# Editing an antibody Fv against a Sel1 repeat protein

The starting design is an antibody Fv resting on a largely helical surface of a Sel1 repeat family protein from Thalassiosira oceanica.

Target: MAKAFRHFEEAAMSGHVPARYKLGYMECEAGNYDLALQHWMIAAKMGEENSLNLVKSLFVAGLATKADYAAALRGYQSAIEEMSSPDRDKAENIGS

Starting design: VH: EVKLQESGPSLVKPSQTLSLTCSVTGDPMKAILLSWIRQFPGNRLEYMGFVLLKRLTYYNPSLKSRISITRDTSKNQYYLDLNSVTTEDTAVYYCANNDMKYWGQGTTVTVSS VL: DIELTQSPATLSVTPGNSVSISCRASQSLESEFGIQLLFWYQQKSHESPRLLIKYASQLESGIPSRFSGSGSGTDFTLSINSVETEDLAVYFCQQITPGSVTFGGGTKLEIK

Predicted structure:
């Protein structure tokens, strides 16, 4: 557990989005909901959908504000739009 | 790619506890939050609550005194317990994942004497 | 709790025609930045609900473009342009707020 946590922390500091999602998971499991929210909001704003849905869940539970969820959603939508730009759409159609 | 399936008794007597299981297969990171939703005769849907991981719960205020949602990580299963049921708890019960994109098929529970 | 009132309760349509389904909320569903916390689901007979539209107007991936959503505040509409026979279903709106997740009563779409 401690070794896995340090591994994910190192990857998150280098901008690895899936590691950021897992850091939120580990913080939430430890009961650190403010930190979990911070990690998941960052990941959501980088285009990670699972993190956006977990921010929604914290919002429903009263652990995130309407503003937090709206900001996460706005950042998510902006990230998805950048990924579907004309150049990115062309690349995704070819590569995947 | 996560699959959810509800299981449990189809008939429960009034005043008893309704206990259901949601079994999860596939990517566990797509089901770290599990919701329960029920559908009454006549199609009305009611969101019952969720559990996130093992401890964080949200319960519909109308059910809060009677409902418990729990997780067993070793079995990759989630549980719904609804205490003191009445005939008005007769419904189809669904479990659904984080984003409500994947739902189980539902299980019909009748509460009858 | 926030009540969602759907109308009509039942709607009959000939394939190829268009329909609209109304969902009215007892309180505003608007968050910061104008984001509407309203969702639409489709439920075909003997199936679980299927998410159609997020945030009042954002079409879920894989949903046909003949479905669209509009509205803000307390008044929302699901539109189906050129209805197909496979669209026979019950349609539900849903809202989320802290301490309250509710669905509308449903609208049954019948095909003539």
């Amino acid at each position: 557990m401690a070794k896995a946590f340090r591994h994910f922390e190192e990857a998150a500091m280098s901008g690895h989005v899936p590691a950021r999602y897992k850091l939120g998971y580990m913080e939430c499991e430890a009961g650190n909901y403010d930190l979990a929210l911070q990690h998941w909001m960052i990941a959501a704003k980088m285009g990670e959908e699972n993190s956006l849905n977990l921010v929604k869940s914290l919002f429903v539970a009263g652990l995130a504000t309407k503003a937090d969820y709206a900001a996460a959603l706005r950042g998510y939508q902006s990230a998805i739009e950048e990924m579907s730009s004309p150049d990115r759409d062309k690349a995704e159609n070819i590569g995947s | 790619e996560v699959k959810l399936q509800e299981s449990g008794p189809s008939l429960v007597k009034p005043s008893q506890t309704l206990s259901l299981t949601c079994s999860v297969t596939g990517d566990p990171m797509k089901a770290i939050l599990l919701s329960w939703i029920r559908q009454f005769p006549g199609n009305r849907l009611e969101y019952m609550g969720f559990v996130l991981l093992k401890r964080l719960t949200y319960y519909n205020p109308s059910l809060k005194s009677r409902i418990s949602i729990t997780r067993d990580t070793s079995k990759n299963q989630y549980y719904l317990d609804l205490n003191s049921v009445t005939t008005e708890d007769t419904a189809v019960y669904y479990c659904a994942n984080n984003d409500m994109k994947y739902w189980g098929q539902g299980t019909t529970v009748t509460v009858s004497s | 709790d926030i009540e969602l009132t759907q109308s009509p309760a039942t709607l009959s349509v000939t394939p190829g025609n268009s329909v609209s389904i109304s969902c009215r909320a007892s309180q505003s569903l608007e968050s910061e930045f104008g984001i509407q916390l309203l969702f639409w689901y489709q439920q075909k007979s003997h199936e679980s609900p299927r998410l159609l539209i997020k945030y009042a107007s954002q079409l879920e991936s894989g949903i046909p473009s003949r479905f669209s959503g509009s509205g803000s505040g307390t008044d929302f509409t699901l539109s189906i342009n050129s209805v197909e026979t496979e669209d026979l279903a019950v349609y539900f709106c849903q809202q989320i707020t802290p301490g309250s997740v509710t669905f509308g009563g449903g609208t049954k779409l019948e095909i003539k």

Numbering runs sequentially along each chain; binder residues are marked VH or VL, and unmarked ones are the target's. VH covers Tyr21, Tyr25, Cys28 and Leu54, VL lies along the helix from Lys66 to Arg74, and both meet Val60. Every structure, gain, loss and tie here is a computational estimate, not a measurement.

## VL glutamate 30 to aspartate

What does shortening this acid do?

It ranks about level with the start, which is retained. The backbone hydrogen bond from VL Glu30 to Lys66 fades, while small contacts appear elsewhere.

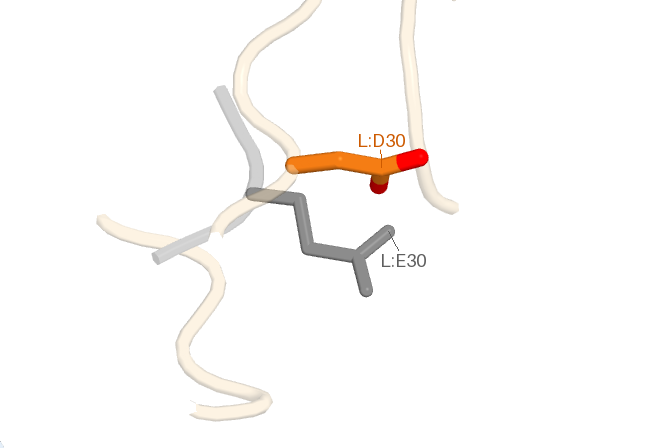
VL glutamate 30 to aspartate, old side chain gray and new orange, with no target residue (blue in other close-ups) near enough to draw. Throughout, dashed lines are the polar contacts of just the one model drawn; some don't hold up in repeat predictions, and the text doesn't count them.

## VL serine 31 to tyrosine and VL leucine 37 to tryptophan

How do two aromatic rings fare?

The pair underperforms in silico and is dropped. VL Tyr31 packs against Phe59 and Lys66, where serine made little contact, but VL Trp37 trades leucine's Phe59 contact for Leu73. Either ring may be too bulky.

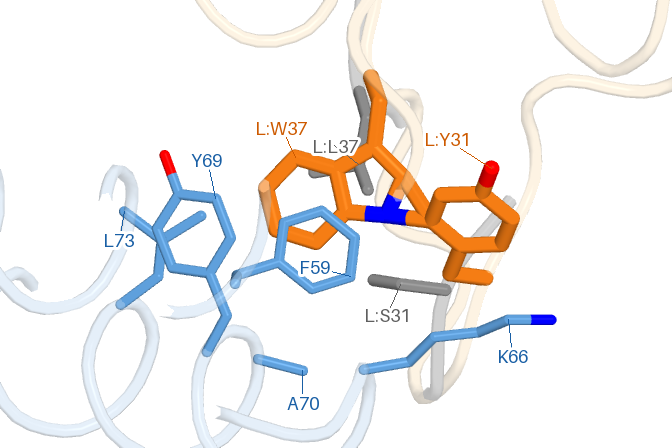
Both VL edits, 31 to tyrosine and 37 to tryptophan, near Phe59, Lys66 and Tyr69.

## VL isoleucine 35 to glutamate

What happens with a charge here?

The ranking hardly moves, so isoleucine stays. Glutamate keeps the Leu73 contact and adds a salt bridge to Arg74, whose benefit may be offset by the cost of shedding water.

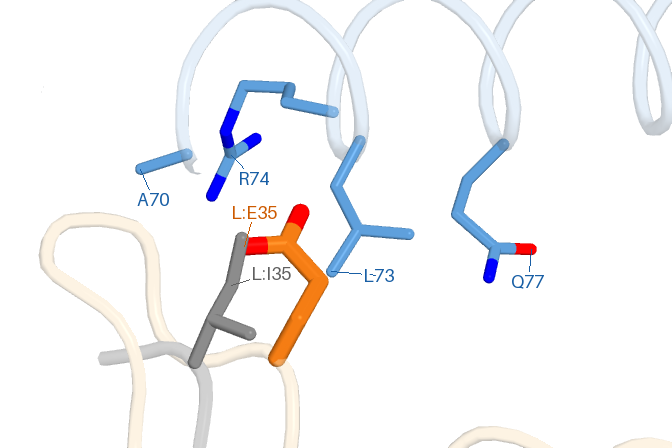
VL isoleucine 35 to glutamate, beside Leu73 and Arg74.

## VL serine 31 to alanine

Does removing a hydroxyl matter?

This edit comes out ahead in the prediction and becomes the best design so far. Serine only grazed Lys66 and Ala70; alanine settles against Lys66, plausibly suiting the hydrocarbon part of its side chain. VL Ile96 also gains contact with Val60.

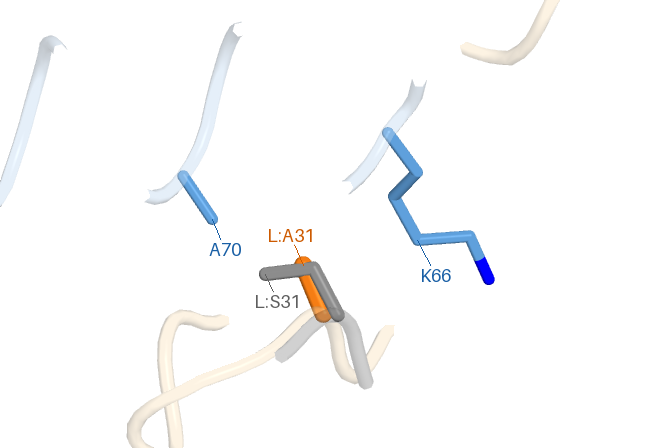
VL serine 31 to alanine, beside Lys66 and Ala70.

## VL glutamate 32 to leucine

What if this acid becomes nonpolar?

The variant ranks lower and is set aside. Both side chains touch Ala67, so leucine gains no new partner, and VL Ile96 loses Val60. The charge may be useful, though no salt bridge demonstrates it.

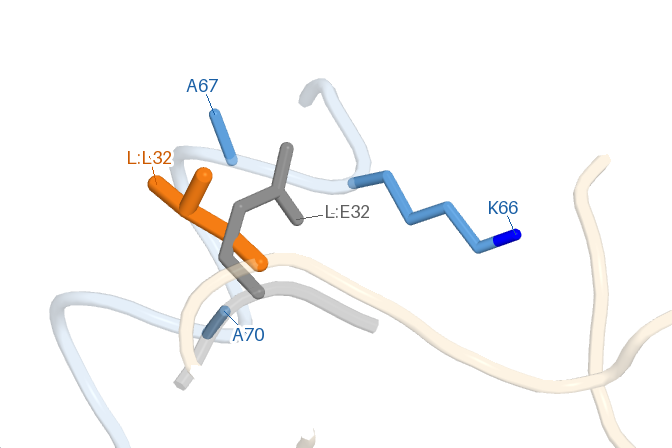
VL glutamate 32 to leucine, near Lys66 and Ala67.

## VL glycine 99 to aspartate and VL valine 101 to phenylalanine

How does CDR-L3 respond to larger residues?

Together they are predicted to impair binding severely and are discarded. VL Phe101 still touches Val60, but the backbone hydrogen bond between VL Gly99 and Val60 disappears. The loop may need glycine's flexibility, although the ring could also be responsible.

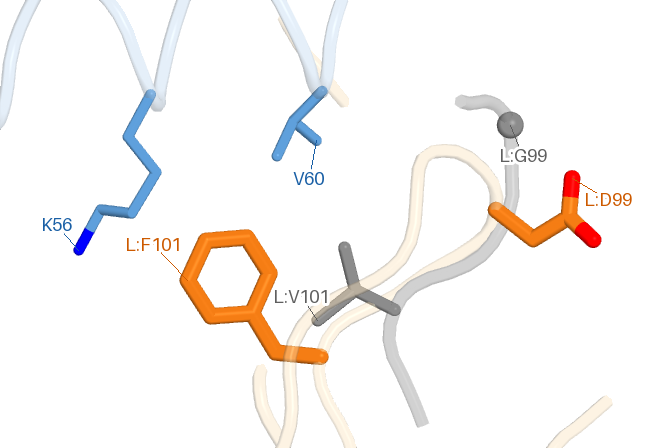
Both VL edits, 99 to aspartate and 101 to phenylalanine, with Lys56 and Val60.

## VL leucine 37 to lysine

What does lysine do in leucine's place?

It ranks far worse, so leucine remains. VL Leu37 packed against Phe59 and Tyr69, whereas the variant cannot be placed reliably on the target. Burying a charge against those rings is probably costly.

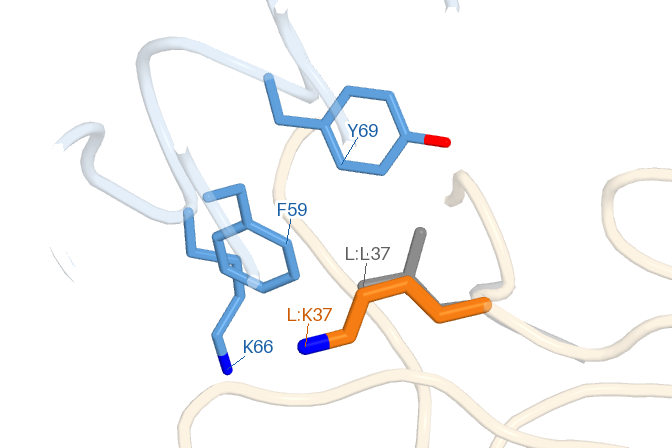
VL leucine 37 to lysine, overlaid on the earlier pose near Phe59 and Tyr69.

## VH leucine 53 to aspartate and VL proline 98 to glutamate

What comes of adding an acid to each chain?

The combination outperforms the best design so far in silico, and both edits carry forward. VH Asp53 gives up leucine's Cys28 contact but hydrogen-bonds to Tyr25, despite lying near the like-charged Glu29. VL Glu98 keeps Phe59 and adds Gly62.

New hydrogen bonds also link VH Arg71 to Tyr25 and VH Asn98 to Tyr21. This polar network may explain the gain, but neither edit is tested alone.

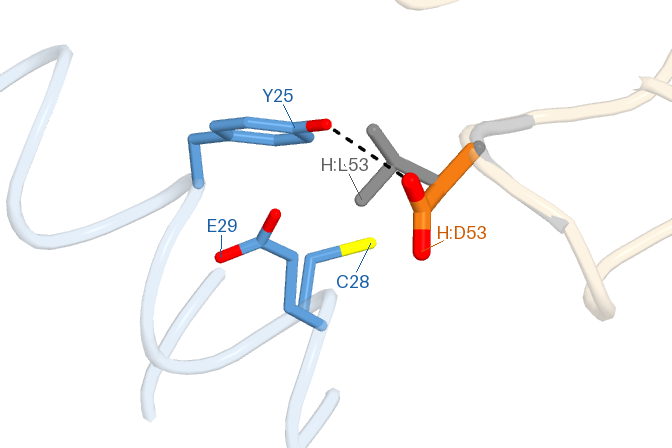
VH leucine 53 to aspartate, beside Tyr25, Cys28 and Glu29.

## VL isoleucine 35 to leucine

Does moving the branch matter?

The prediction is essentially unchanged, and isoleucine is kept. Both isomers lie against Ala70, Leu73 and Arg74.

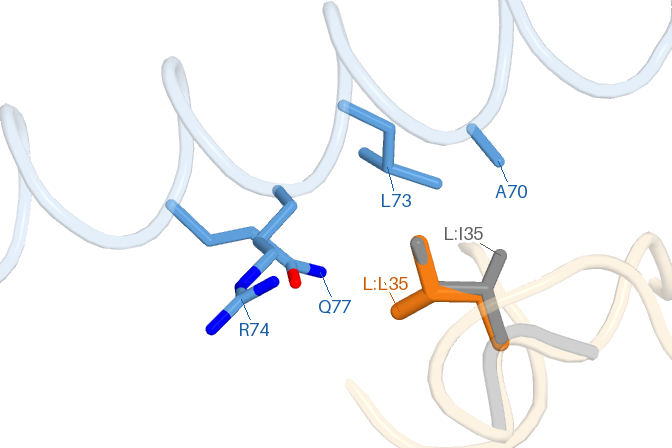
VL isoleucine 35 to leucine, with Ala70, Leu73 and Arg74.

## VH leucine 52 to phenylalanine and VL glutamate 98 to proline

How does a new ring fare alongside the original proline?

This round is a near tie, and neither edit is adopted. VH Phe52 keeps Cys28 but swaps Trp40 and Leu54 for Tyr25 and Glu29, while VH Asp53 moves its hydrogen bond to Tyr33. VL Pro98 loses Gly62. Gains and losses may cancel.

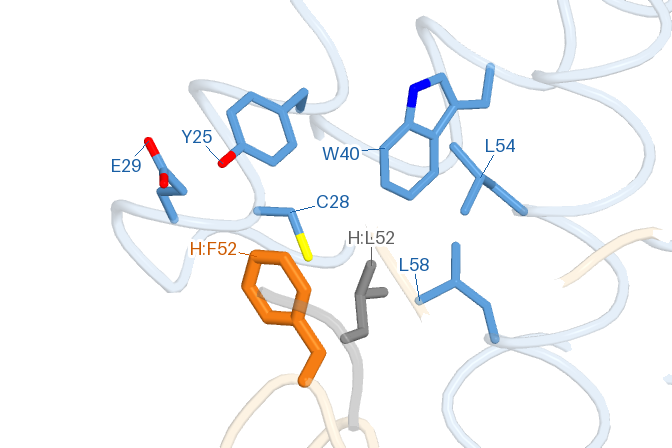
VH leucine 52 to phenylalanine, among Tyr25, Cys28, Trp40 and Leu54.

## VL phenylalanine 33 to tyrosine and VL valine 101 to isoleucine

What do two conservative edits achieve?

They rank about the same and are not kept. VL Tyr33 covers Ala70, Ala71 and Arg74 as phenylalanine did, and VL Ile101 still meets Val60.

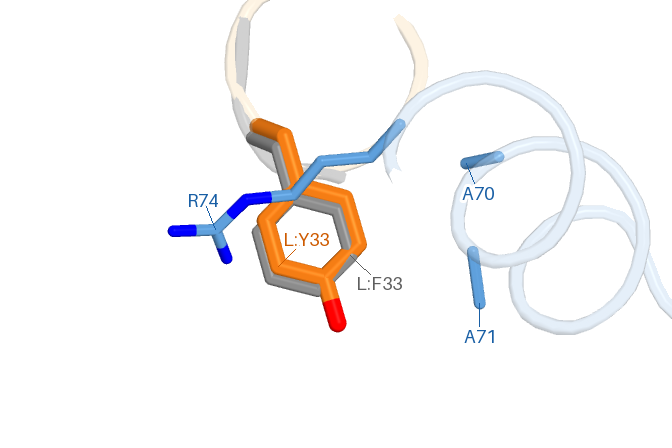
VL phenylalanine 33 to tyrosine, over Ala70, Ala71 and Arg74.

## VL glutamate 32 to methionine and VL valine 101 to methionine

And two flexible, nonpolar side chains?

These come out behind in the prediction and are dropped. Their respective contacts with Ala67 and Val60 persist, but VL Ile96 loses Tyr69. Removing the VL 32 acid again accompanies a decline, though the other edit may contribute.

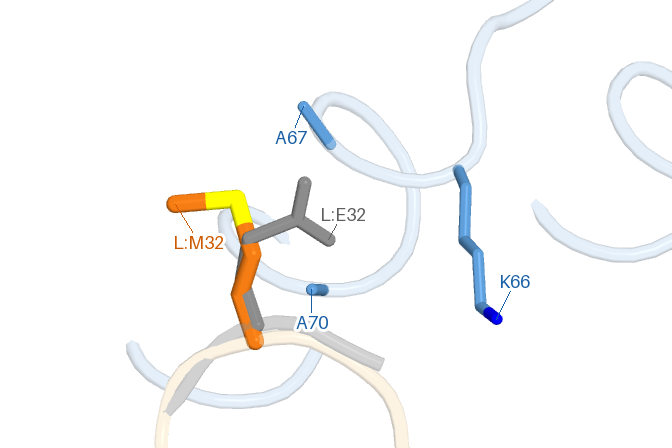
VL glutamate 32 to methionine, near Lys66, Ala67 and Ala70.

## VL isoleucine 35 to methionine

What about an unbranched chain here?

Methionine is predicted to improve binding and joins the best design so far. It keeps Leu73 and Arg74, releases Ala70 and reaches Gln77. Length without charge may be what distinguishes it from leucine and glutamate.

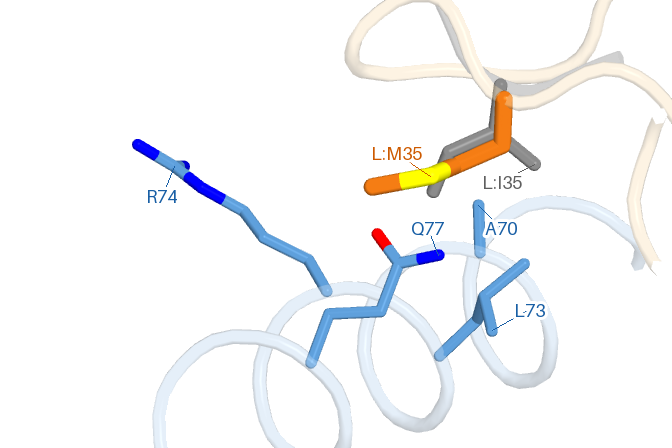
VL isoleucine 35 to methionine, with Leu73, Arg74 and Gln77.

## VH aspartate 53 to serine and VL isoleucine 96 to valine

What follows from trimming both residues?

The ranking holds steady, so neither edit is taken up. VH Ser53 hydrogen-bonds to Tyr33 instead of Tyr25 and removes the like-charge pairing with Glu29, which now forms a salt bridge with VH Arg71. VL Val96 preserves the Lys56 and Phe59 contacts.

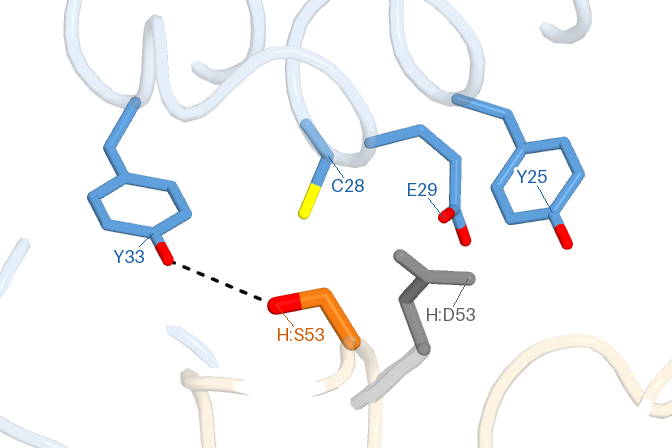
VH aspartate 53 to serine, with Tyr25, Glu29 and Tyr33.

## VH aspartate 99 to tyrosine

How does CDR-H3 take a ring?

The variant underperforms by a wide margin in silico and is discarded. Tyrosine touches Asn53 as aspartate did, but VH Asn98 loses Tyr21 and Leu54, and VH Arg71 loses its bond to Tyr25. Added bulk or lost charge may unsettle these neighbors.

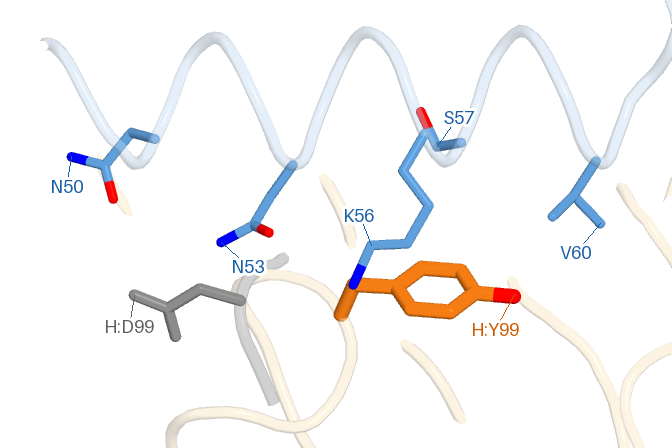
VH aspartate 99 to tyrosine, near Asn53, Lys56 and Ser57.

## VL threonine 97 to serine

Does one methyl group count here?

The two rank alike, and threonine stays. Either residue only brushes Phe59 and Val60.

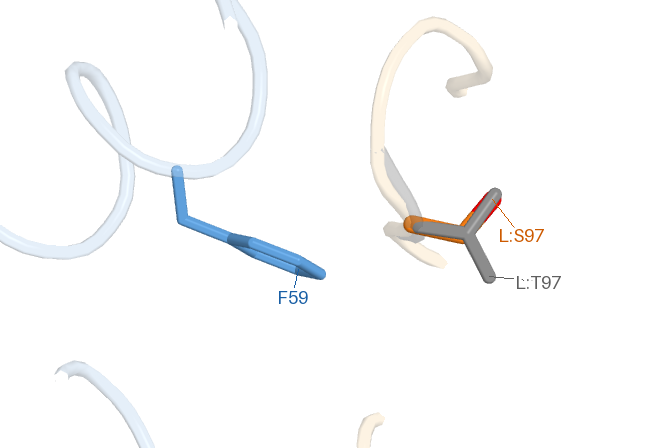
VL threonine 97 to serine, near Phe59.

## VH isoleucine 32 to leucine

What does the isomer do in CDR-H1?

It ranks worse and is left out. Leucine keeps Tyr25 but exchanges Leu54 for Tyr21, and Tyr25 loses its hydrogen bonds with VH Asp53 and VH Arg71. Isoleucine's shape may hold this cluster together.

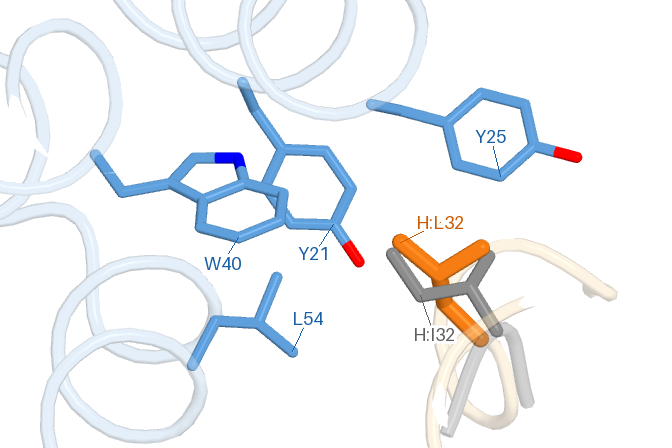
VH isoleucine 32 to leucine, among Tyr21, Tyr25 and Leu54.

## VH arginine 55 to tryptophan and VL phenylalanine 39 to lysine

What happens at two lightly engaged positions?

The pair ranks far lower and is dropped. VH Arg55 only skimmed the stretch from Glu29 to Tyr33, and VL Phe39 grazed Tyr69, yet the variant has no dependable pose. Those slight contacts do not explain the fall; lysine might disturb the Fv's own packing.

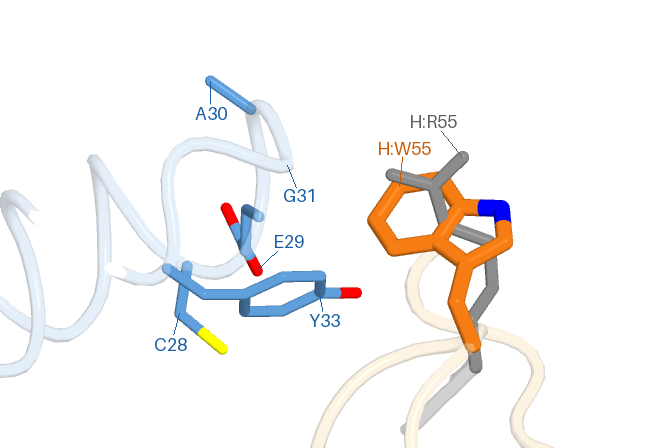
VH arginine 55 to tryptophan, near Glu29, Gly31 and Tyr33.

## What does this target want from a binder?

The best design overall carries VL Ala31, VH Asp53, VL Glu98 and VL Met35. It ranks far higher than the start, with a confidently predicted interface.

Final design: VH: EVKLQESGPSLVKPSQTLSLTCSVTGDPMKAILLSWIRQFPGNRLEYMGFVLDKRLTYYNPSLKSRISITRDTSKNQYYLDLNSVTTEDTAVYYCANNDMKYWGQGTTVTVSS VL: DIELTQSPATLSVTPGNSVSISCRASQSLEAEFGMQLLFWYQQKSHESPRLLIKYASQLESGIPSRFSGSGSGTDFTLSINSVETEDLAVYFCQQITEGSVTFGGGTKLEIK

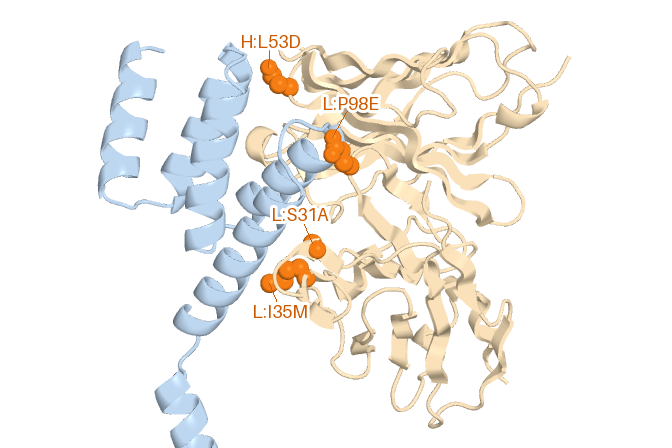
The final complex, target pale blue and binder pale orange, with changed side chains as orange spheres.

The predictions favor closely fitted nonpolar side chains: VH Ile32 against Tyr25 and Leu54, VL Leu37 against Phe59 and Tyr69, small VL Ala31 beside Lys66, and long VL Met35 reaching Gln77. An aromatic at VL 33 covers Ala70 and Ala71.

They also favor keeping VL Glu32, VH Asp99 and VL Gly99, whose backbone bonds to Val60. A small polar residue at VH 53 can hydrogen-bond to a target tyrosine, though that position is only tested in pairs.

The edits to avoid, by these calculations, are a positive charge at VL 37, leucine at VH 32 or VL 32, and tyrosine at VH 99. Enlarging VL 31 with VL 37, or VL 99 with VL 101, also fares poorly, as does pairing VH Trp55 with VL Lys39.